# A helical minibinder against a cellobiose-specific IIA component

The surface this binder covers is a helical face of the cellobiose-specific IIA component of a Spiroplasma phosphotransferase system (PTS). It mixes hydrophobic side chains with small, polar and charged ones. The binder, 87 residues long, meets it mainly through its third and fourth helices.

Target sequence: MNEKIINVSMELIATSGNAKSLGLSAINMAKEGDFEKSKETLKEAKLELNKVHKIHAELISDEAGGEKLDISLLFIHSQDHLTSAIIILDLAEHLINLYSLNN

Starting binder sequence: DNNGEPVVLTPEQIAMLYKFLEKVAGASEKFRELLEEFIRKAEAGEITEIELHKMLKEMAEEMLKTPNFSVEQKRDFAIQMIRVLGV

A model of the two together, with the target as the first chain:
């Protein structure tokens, strides 16, 4: 159990961070007028985030099936990274659309 | 083209990365090479925020697919990622 939670935490932090970074980069591309590359980069960011959702769904399914998860501060912190990435990508899509309309 | 801001690691963060490198150097040749390159770029001030996340993800993926890493080594790497990301 402890190893599974550590593995998930590591993957959540790394993948969520990469998704967030791509989303922020996509916003900057749209700000500079490169809307095609911006939309492509945002799509890549969303694909990264989908990996995280699948991992998270599996953990929920395991707990629903009676598995006791050994929750740690590391795991709780990894959820903060996930939440940050979700919020950033939602905002990024709106900001990119706004830049596209004003150009 | 969009670089992100340069990442500046403290000497203490760099020292911790070197100590971690010693602990994991034998578990995967690929991981060791990735970590050495990361430390080298960090010392030189050559890492942007975008590159930081790419390199950390690449290291995490290598560690997760390699069976030779102990639970302690994995936990230590996750902690190093948090320290480097500053959150």
């Amino acid at each position: 159990m402890n190893e599974k939670i550590i593995n998930v935490s590591m993957e959540l932090i790394a993948t969520s961070g990469n998704a967030k970074s791509l989303g922020l980069s996509a916003i900057n591309m749209a700000k500079e007028g490169d809307f095609e590359k911006s939309k492509e980069t945002l799509k890549e960011a969303k694909l990264e985030l989908n990996k995280v959702h699948k991992i998270h769904a599996e953990l929920i399914s395991d707990e629903a099936g009676g598995e006791k998860l050994d929750i740690s501060l590391l795991f709780i912190h990894s959820q903060d990274h996930l939440t940050s990435a979700i919020i950033i990508l939602d905002l990024a899509e709106h900001l990119i659309n706004l830049y596209s309309l004003n150009n | 083209d969009n670089n992100g801001e340069p990442v500046v690691l403290t000497p203490e963060q760099i020292a911790m990365l070197y100590k971690f490198l010693e602990k994991v150097a034998g578990a995967s040749e690929k991981f060791r090479e990735l970590l050495e390159e990361f430390i080298r770029k960090a010392e030189a001030g050559e890492i942007t925020e975008i590159e930081l996340h790419k390199m950390l993800k690449e290291m995490a993926e290598e560690m997760l697919k390699t069976p030779n890493f102990s639970v302690e080594q994995k936990r230590d790497f996750a902690i190093q990622m948090i320290r480097v990301l500053g959150v």

Every structure and effect described here is computed by prediction, and none is measured. Each mutant is made from and compared with the parent sequence, meaning the best design so far. Changes are always in the binder, and target residues are identified as such.

## N to P at position 3

N3, in the N-terminal loop, has no steady contact with the target. Once this mutant is adopted, the binder is predicted to bind about as before. Proline rests against target S25 and N28, but this contact at the edge of the site apparently adds little. The parent sequence stays.

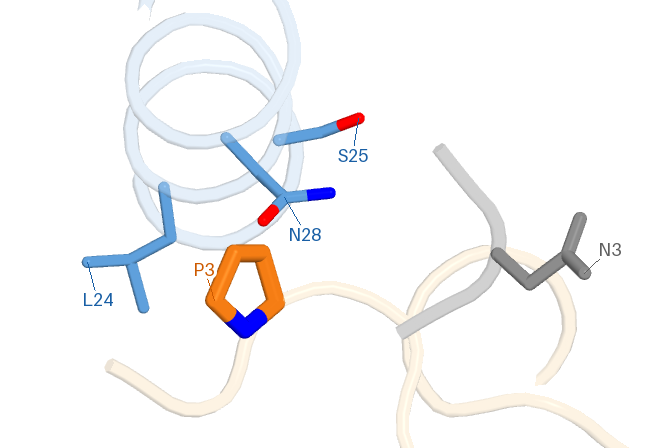
N to P at position 3 near target L24, S25 and N28, with the old binder laid onto the new pose (old side chain gray, new one orange, target residues blue). The close-ups each come from a single predicted structure, whose polar contacts are dashed; the text counts only contacts that most of the models share.

## N to A at position 2, K to R at 54, L to R at 64

Loop residue N2 lies against target N28. In helix 3, K54 grazes target N18, while L64 covers target N7, M10 and E11. In the prediction, the combination appears detrimental to binding, and it is dropped. No reliable pose emerges. A charged arginine beside target M10 is a plausible cause, though it is not tested alone.

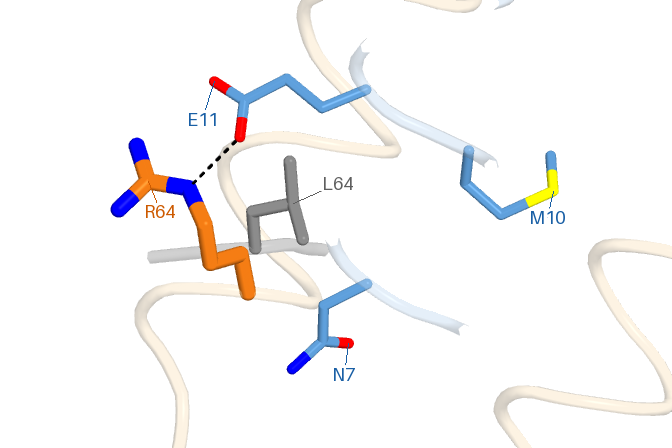
L to R at position 64, with target N7, M10 and E11.

## D to S at position 1, I to A at 50, K to R at 54

D1 forms a salt bridge with target K37. In helix 3, I50 brushes target S21 and S25, and K54 brushes target N18. With these changes, the modelled association seems to improve, and the mutant becomes the parent sequence. S1 gives up the salt bridge, while A50 and R54 keep the same faint contacts. The bridge thus looks dispensable, but the contacts do not explain the gain.

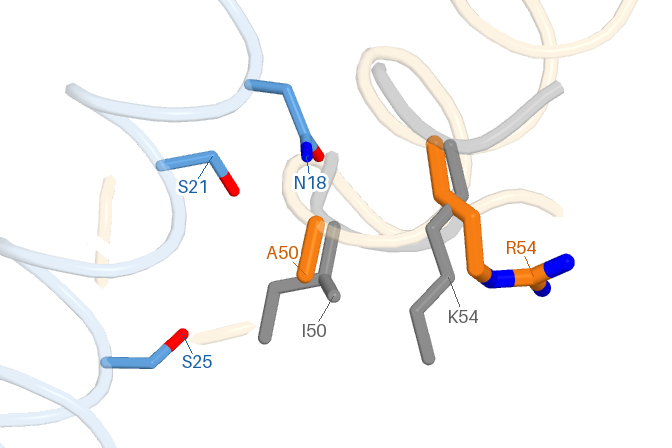
I to A at position 50 and K to R at 54, with target N18, S21 and S25.

## N to L at position 2, A to L at 60, A to Y at 78

N2 now only skims target N28. A60 in helix 3 sits on target M10, and A78 in helix 4 on target L74. Of the two sequences, the better predicted binder is the parent, which is kept. The mutant docks differently, with L2 on target L73, L60 on target L91, and Y78 among target L91, H94, L95 and L98. Two large side chains in place of alanines may be more than the original interface can hold.

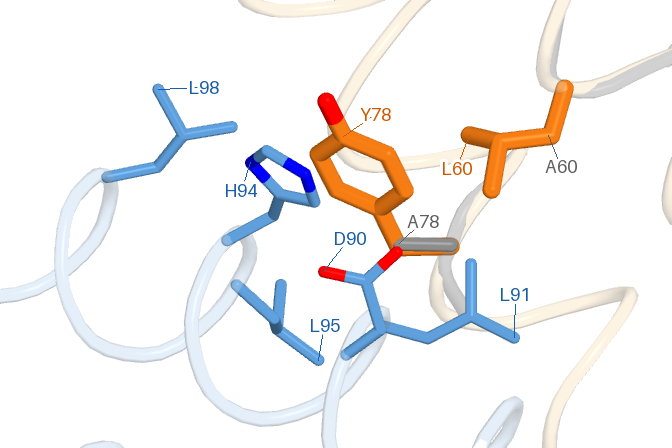
A to Y at position 78 and A to L at 60, with target D90, L91, H94, L95 and L98 and the old binder laid onto the new pose.

## A to V at position 42, R to K at 54, R to E at 75

A42 in helix 2 has no steady target contact, R54 grazes target N18, and R75 in helix 4 leans on target I6. The mutant is expected to bind as before, so the parent sequence stands. V42 and K54 behave like their predecessors, and E75 only brushes target M1 and I6. Unless effects cancel, neither arginine seems essential.

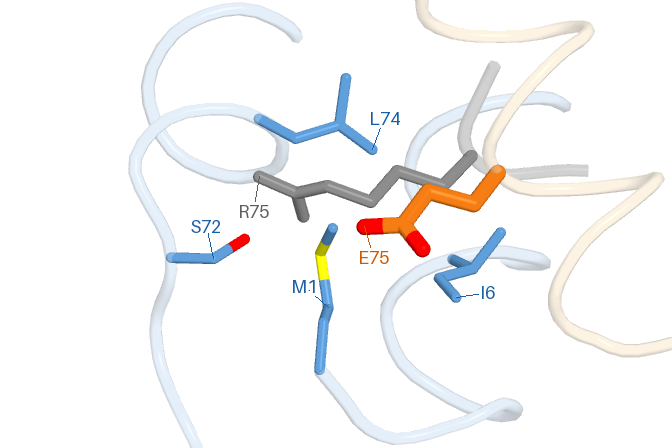
R to E at position 75, with target M1, I6, S72 and L74.

## N to Q at position 3, K to R at 57, L to I at 64

N3 lacks a steady contact. K57 in helix 3 lies along target N18 and forms a salt bridge with target E48, near the like charge of target K51. L64 covers target N7, M10 and E11. These changes appear unfavorable to predicted binding and are not kept.

Q3 finds no partner, and R57 keeps the bridge while also reaching target A14. Both I64 and A60 lose target M10, although A78 gains it and K74 presses closer to target E3. Altered packing around the methionine may be the cost, but no single change can be blamed.

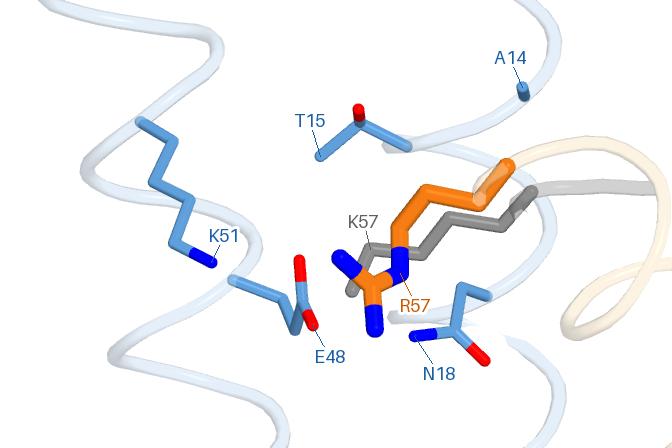
K to R at position 57, with target A14, T15, N18, E48 and K51.

## G to D at position 4

G4, in the N-terminal loop, makes no steady target contact. With aspartate here, the computed association seems to improve, and the change is carried forward. D4 makes no steady contact either, and R75 slips off target I6, so the contacts offer no explanation. Replacing glycine might restrict the loop to more useful shapes.

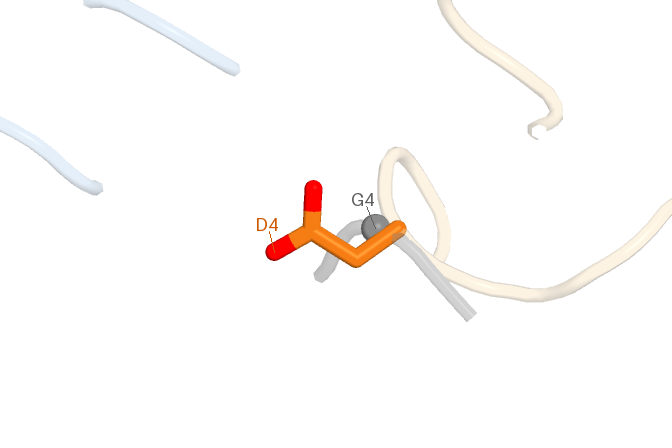
G to D at position 4, with no target residue close enough to be drawn.

## A to I at position 50

A50 just reaches target S21. Between parent and mutant, the prediction favors the parent, which stays. I50 only brushes target S21 and S25. Elsewhere, H53 gains a hydrogen bond to the backbone of target G17, R75 meets target I6 and M81 meets target M10, yet these do not compensate. This isolated reversal suggests that alanine contributed to the earlier three-change gain.

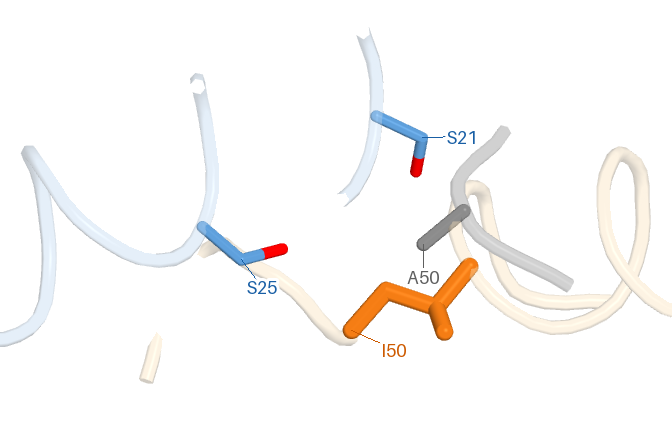
A to I at position 50, with target S21 and S25.

## M to F at position 63, F to R at 69, K to W at 74

M63 in helix 3 rests on target M10, and loop residue F69 skims target E3. K74 in helix 4 forms a salt bridge with target E3, hydrogen-bonds to target N7 and lies against target M10. This mutant is predicted to bind far more loosely and is discarded. Its placement on the target is uncertain. Tryptophan cannot supply the lysine's charge, and new aromatic rings could crowd the methionine, though the three effects cannot be separated.

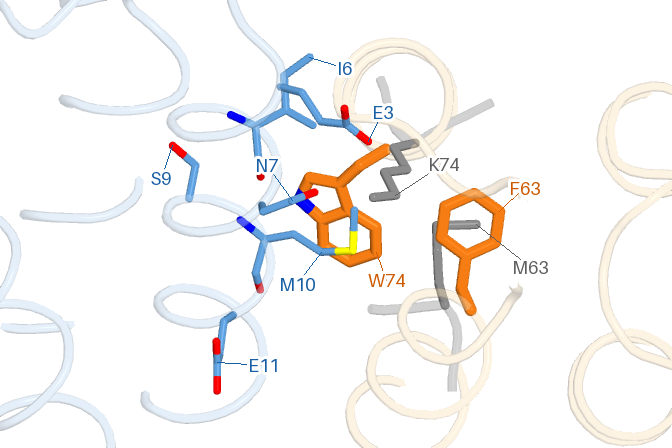
K to W at position 74 and M to F at 63, laid onto the earlier design's pose, with target E3, I6, N7, S9, M10 and E11.

## A to L at position 50

A50 lightly touches target S21. Leucine here appears detrimental to modelled binding, and alanine stays. L50 does settle against target S21, but a large hydrocarbon side chain probably gains little from a small polar partner.

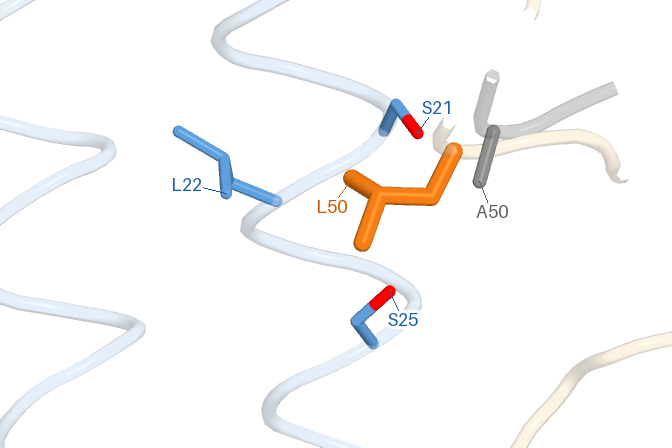
A to L at position 50, with target S21, L22 and S25.

## A to V at position 60

A60 sits against target M10. With valine, the predicted association seems to improve, and the mutant becomes the parent sequence. V60 spans target M10 and A14. A78 and M81 also close onto target M10 as L64 leaves it, and V87 meets target I13. Valine probably fills a small hydrophobic gap, a modest enlargement compared with the leucine in the mutant that docked differently.

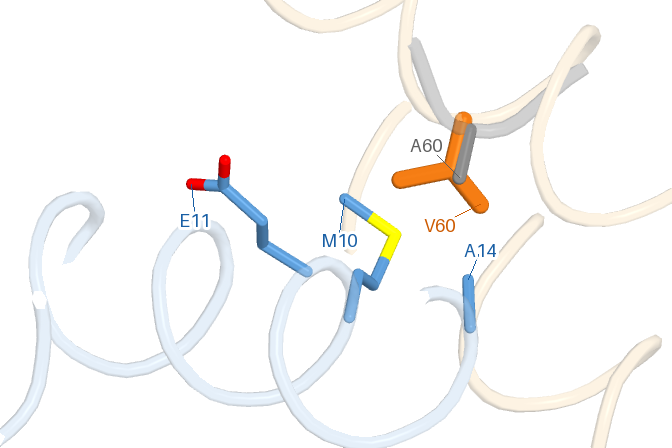
A to V at position 60, with target M10, E11 and A14.

## A to L at position 50, alongside V60

A50 still barely reaches target S21. The stronger predicted binder of the pair is the parent sequence, which is retained. L50 this time only grazes target S21 and S25. With either residue at position 60, extra bulk seems ill suited to these serines.

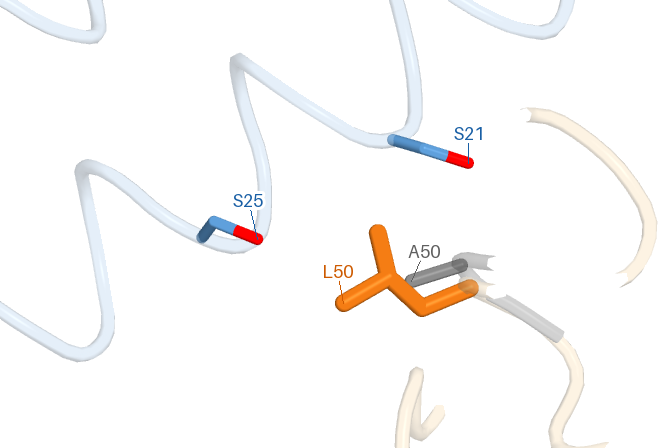
A to L at position 50, with target S21 and S25.

## N to T at position 3, K to V at 74, A to S at 78

In the present parent, N3 hydrogen-bonds to target S21 and S25 and lies against target L24. K74 engages target E3, N7 and M10, and A78 touches target M10 and L74. Once these changes are made, the binder is expected to bind far more loosely, so they are dropped. No dependable pose is found. Valine has neither the reach nor the charge of lysine, and serine brings a hydroxyl into a hydrophobic spot. Either could contribute, as could the shorter residue at position 3.

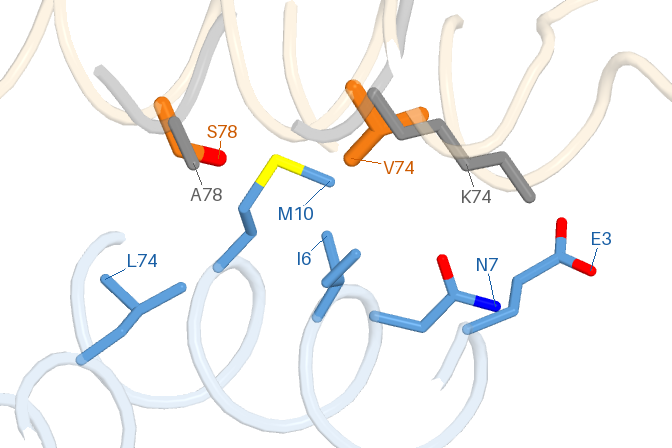
K to V at position 74 and A to S at 78, laid onto the earlier design's pose, with target E3, I6, N7, M10 and L74.

## V to K at position 71, M to Q at 81, V to Y at 87

In helix 4, V71 touches target E3, and M81 covers target M10 and I13. The terminal V87 rests on target I13, and its backbone hydrogen-bonds to target H77. The set appears highly detrimental to computed binding and is not kept.

K71 lies on target E3 and I6 without forming a salt bridge, and R75 reaches target M1. Q81 keeps the methionine's neighbors, while Y87 trades target I13 and the hydrogen bond for packing on target H77 and H81. A polar amide on the hydrophobic patch and the lost terminal bond are both possible costs.

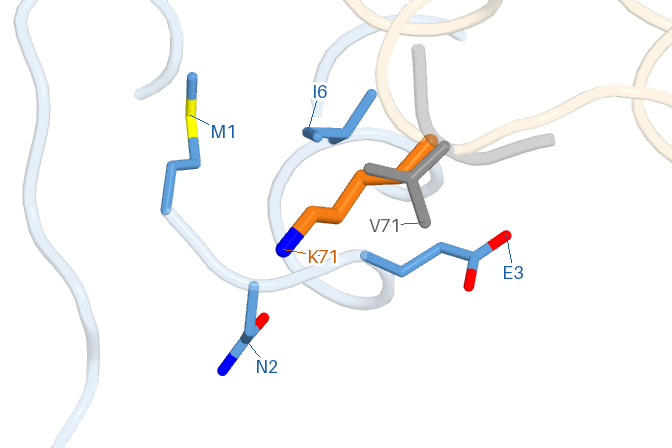
V to K at position 71, with target M1, N2, E3 and I6.

## L to I at position 56, F to I at 69, F to R at 77

All three residues touch the target only lightly: L56 in helix 3 at target A14, F69 at target E3, and F77 in helix 4 at target M10. With these changes, the modelled association seems to deteriorate sharply, and the parent sequence stays. The mutant has no trustworthy pose. Such faint contacts hardly explain the loss, so these hydrophobic residues may instead support the binder's own fold.

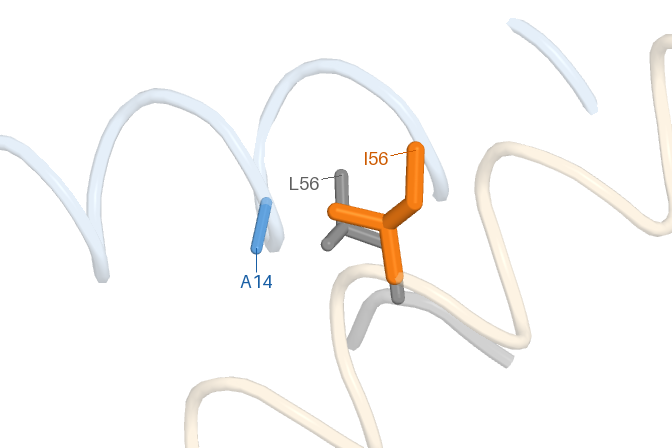
L to I at position 56, laid onto the earlier design's pose, with target A14.

## V to Y at position 71, R to N at 75, V to I at 87

V71 touches target E3, R75 lies on target I6 in this model, and V87 meets target I13 and H77. Of the two, the parent is predicted to bind better and is kept. Y71 spreads over target N2, E3 and I6, N75 stays on target I6, and S1 gains a hydrogen bond to target N28. I87 bonds through its backbone to target H77 and H81 but leaves target I13. That loss, shared with the tyrosine mutant, may matter, although position 71 changes in both.

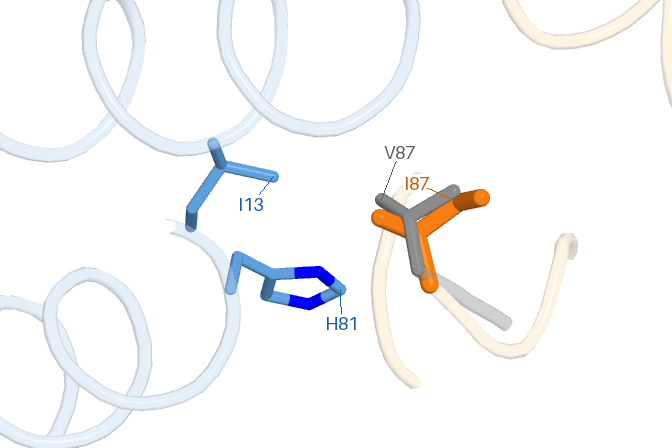
V to I at position 87, with target I13 and H81.

## N to T at position 3, L to A at 64, K to Q at 74

N3 hydrogen-bonds to target S21 and S25, L64 lies on target N7 and E11, and K74 engages target E3, N7 and M10. The mutant is predicted to bind much more loosely and is set aside. Its pose is unresolved. Glutamine can donate hydrogen bonds but cannot form a salt bridge, which again points to the lysine's charge. The changes at positions 3 and 64 may share the responsibility.

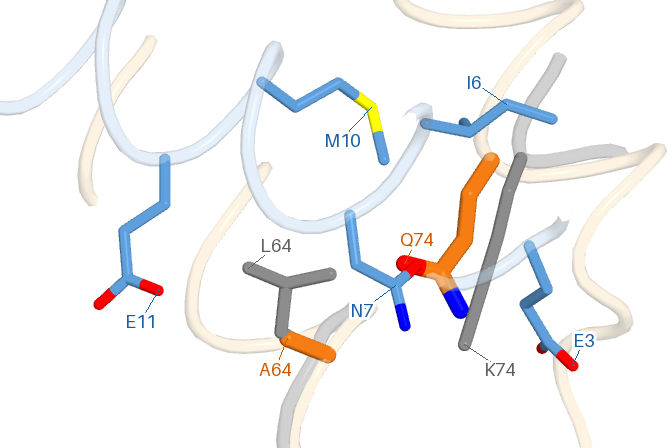
K to Q at position 74 and L to A at 64, laid onto the earlier design's pose, with target E3, I6, N7, M10 and E11.

## M to E at position 16, A to V at 42, L to F at 85

M16 in helix 1, A42 in helix 2 and L85 in helix 4 have no steady target contacts. Together the changes appear beneficial to predicted binding, and all are kept. The new residues make no steady contacts either, leaving the gain unexplained. An effect on the binder's own fold is possible.

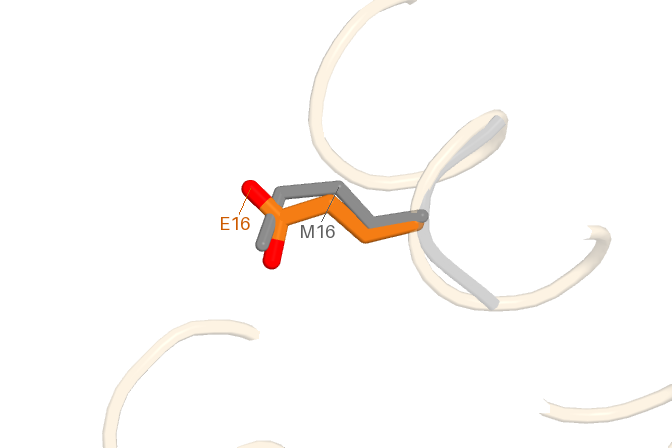
M to E at position 16, with no target residue close enough to be drawn.

## The resulting design

This last mutant is the best overall, with a confidently modelled interface and far better predicted binding than the start. It carries S1, D4, E16, V42, A50, R54, V60 and F85.

Final binder sequence: SNNDEPVVLTPEQIAELYKFLEKVAGASEKFRELLEEFIRKVEAGEITEAELHRMLKEMVEEMLKTPNFSVEQKRDFAIQMIRVFGV

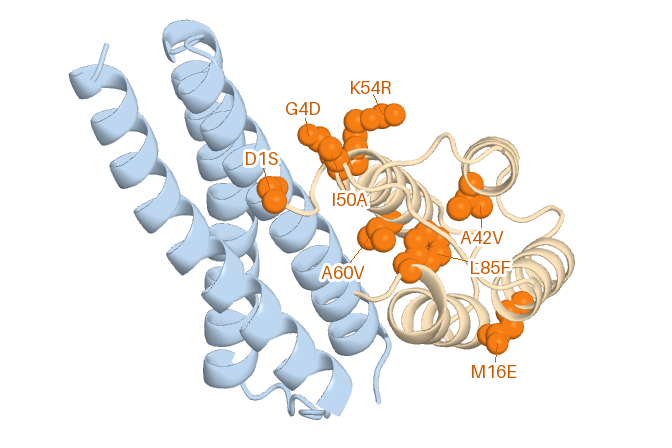
The whole final complex, with the target pale blue, the binder pale orange and the side chains that differ from the start as orange spheres.

## What this target wants from a binder

The predictions favor closely fitted hydrophobic side chains on the patch formed by target M10, I13, A14 and L74. Binder V60, M63, A78 and M81 supply them, and the preference for valine over alanine at position 60 is shown by a single change.

Around that patch, the favored design keeps lysine at position 74 for target E3 and N7, lysine at 57 for target E48, and leucine at 64 over target N7 and E11. H53 lies on target G17 and S21, V71 on target E3, and I82 on target H77. At the chain ends, N3 hydrogen-bonds to target S21 and S25, while V87 touches target I13 and offers its backbone to target H77 and H81.

The clearest thing to avoid is a bulky aliphatic residue at position 50, where alanine is predicted to beat both isoleucine and leucine. The predictions also disfavor mutants that remove K74, put polar or very large side chains on the hydrophobic patch, or replace F69 and F77, though that evidence comes from combined changes. Added contacts do not by themselves improve predicted binding, and some gains come from positions with no steady target contact.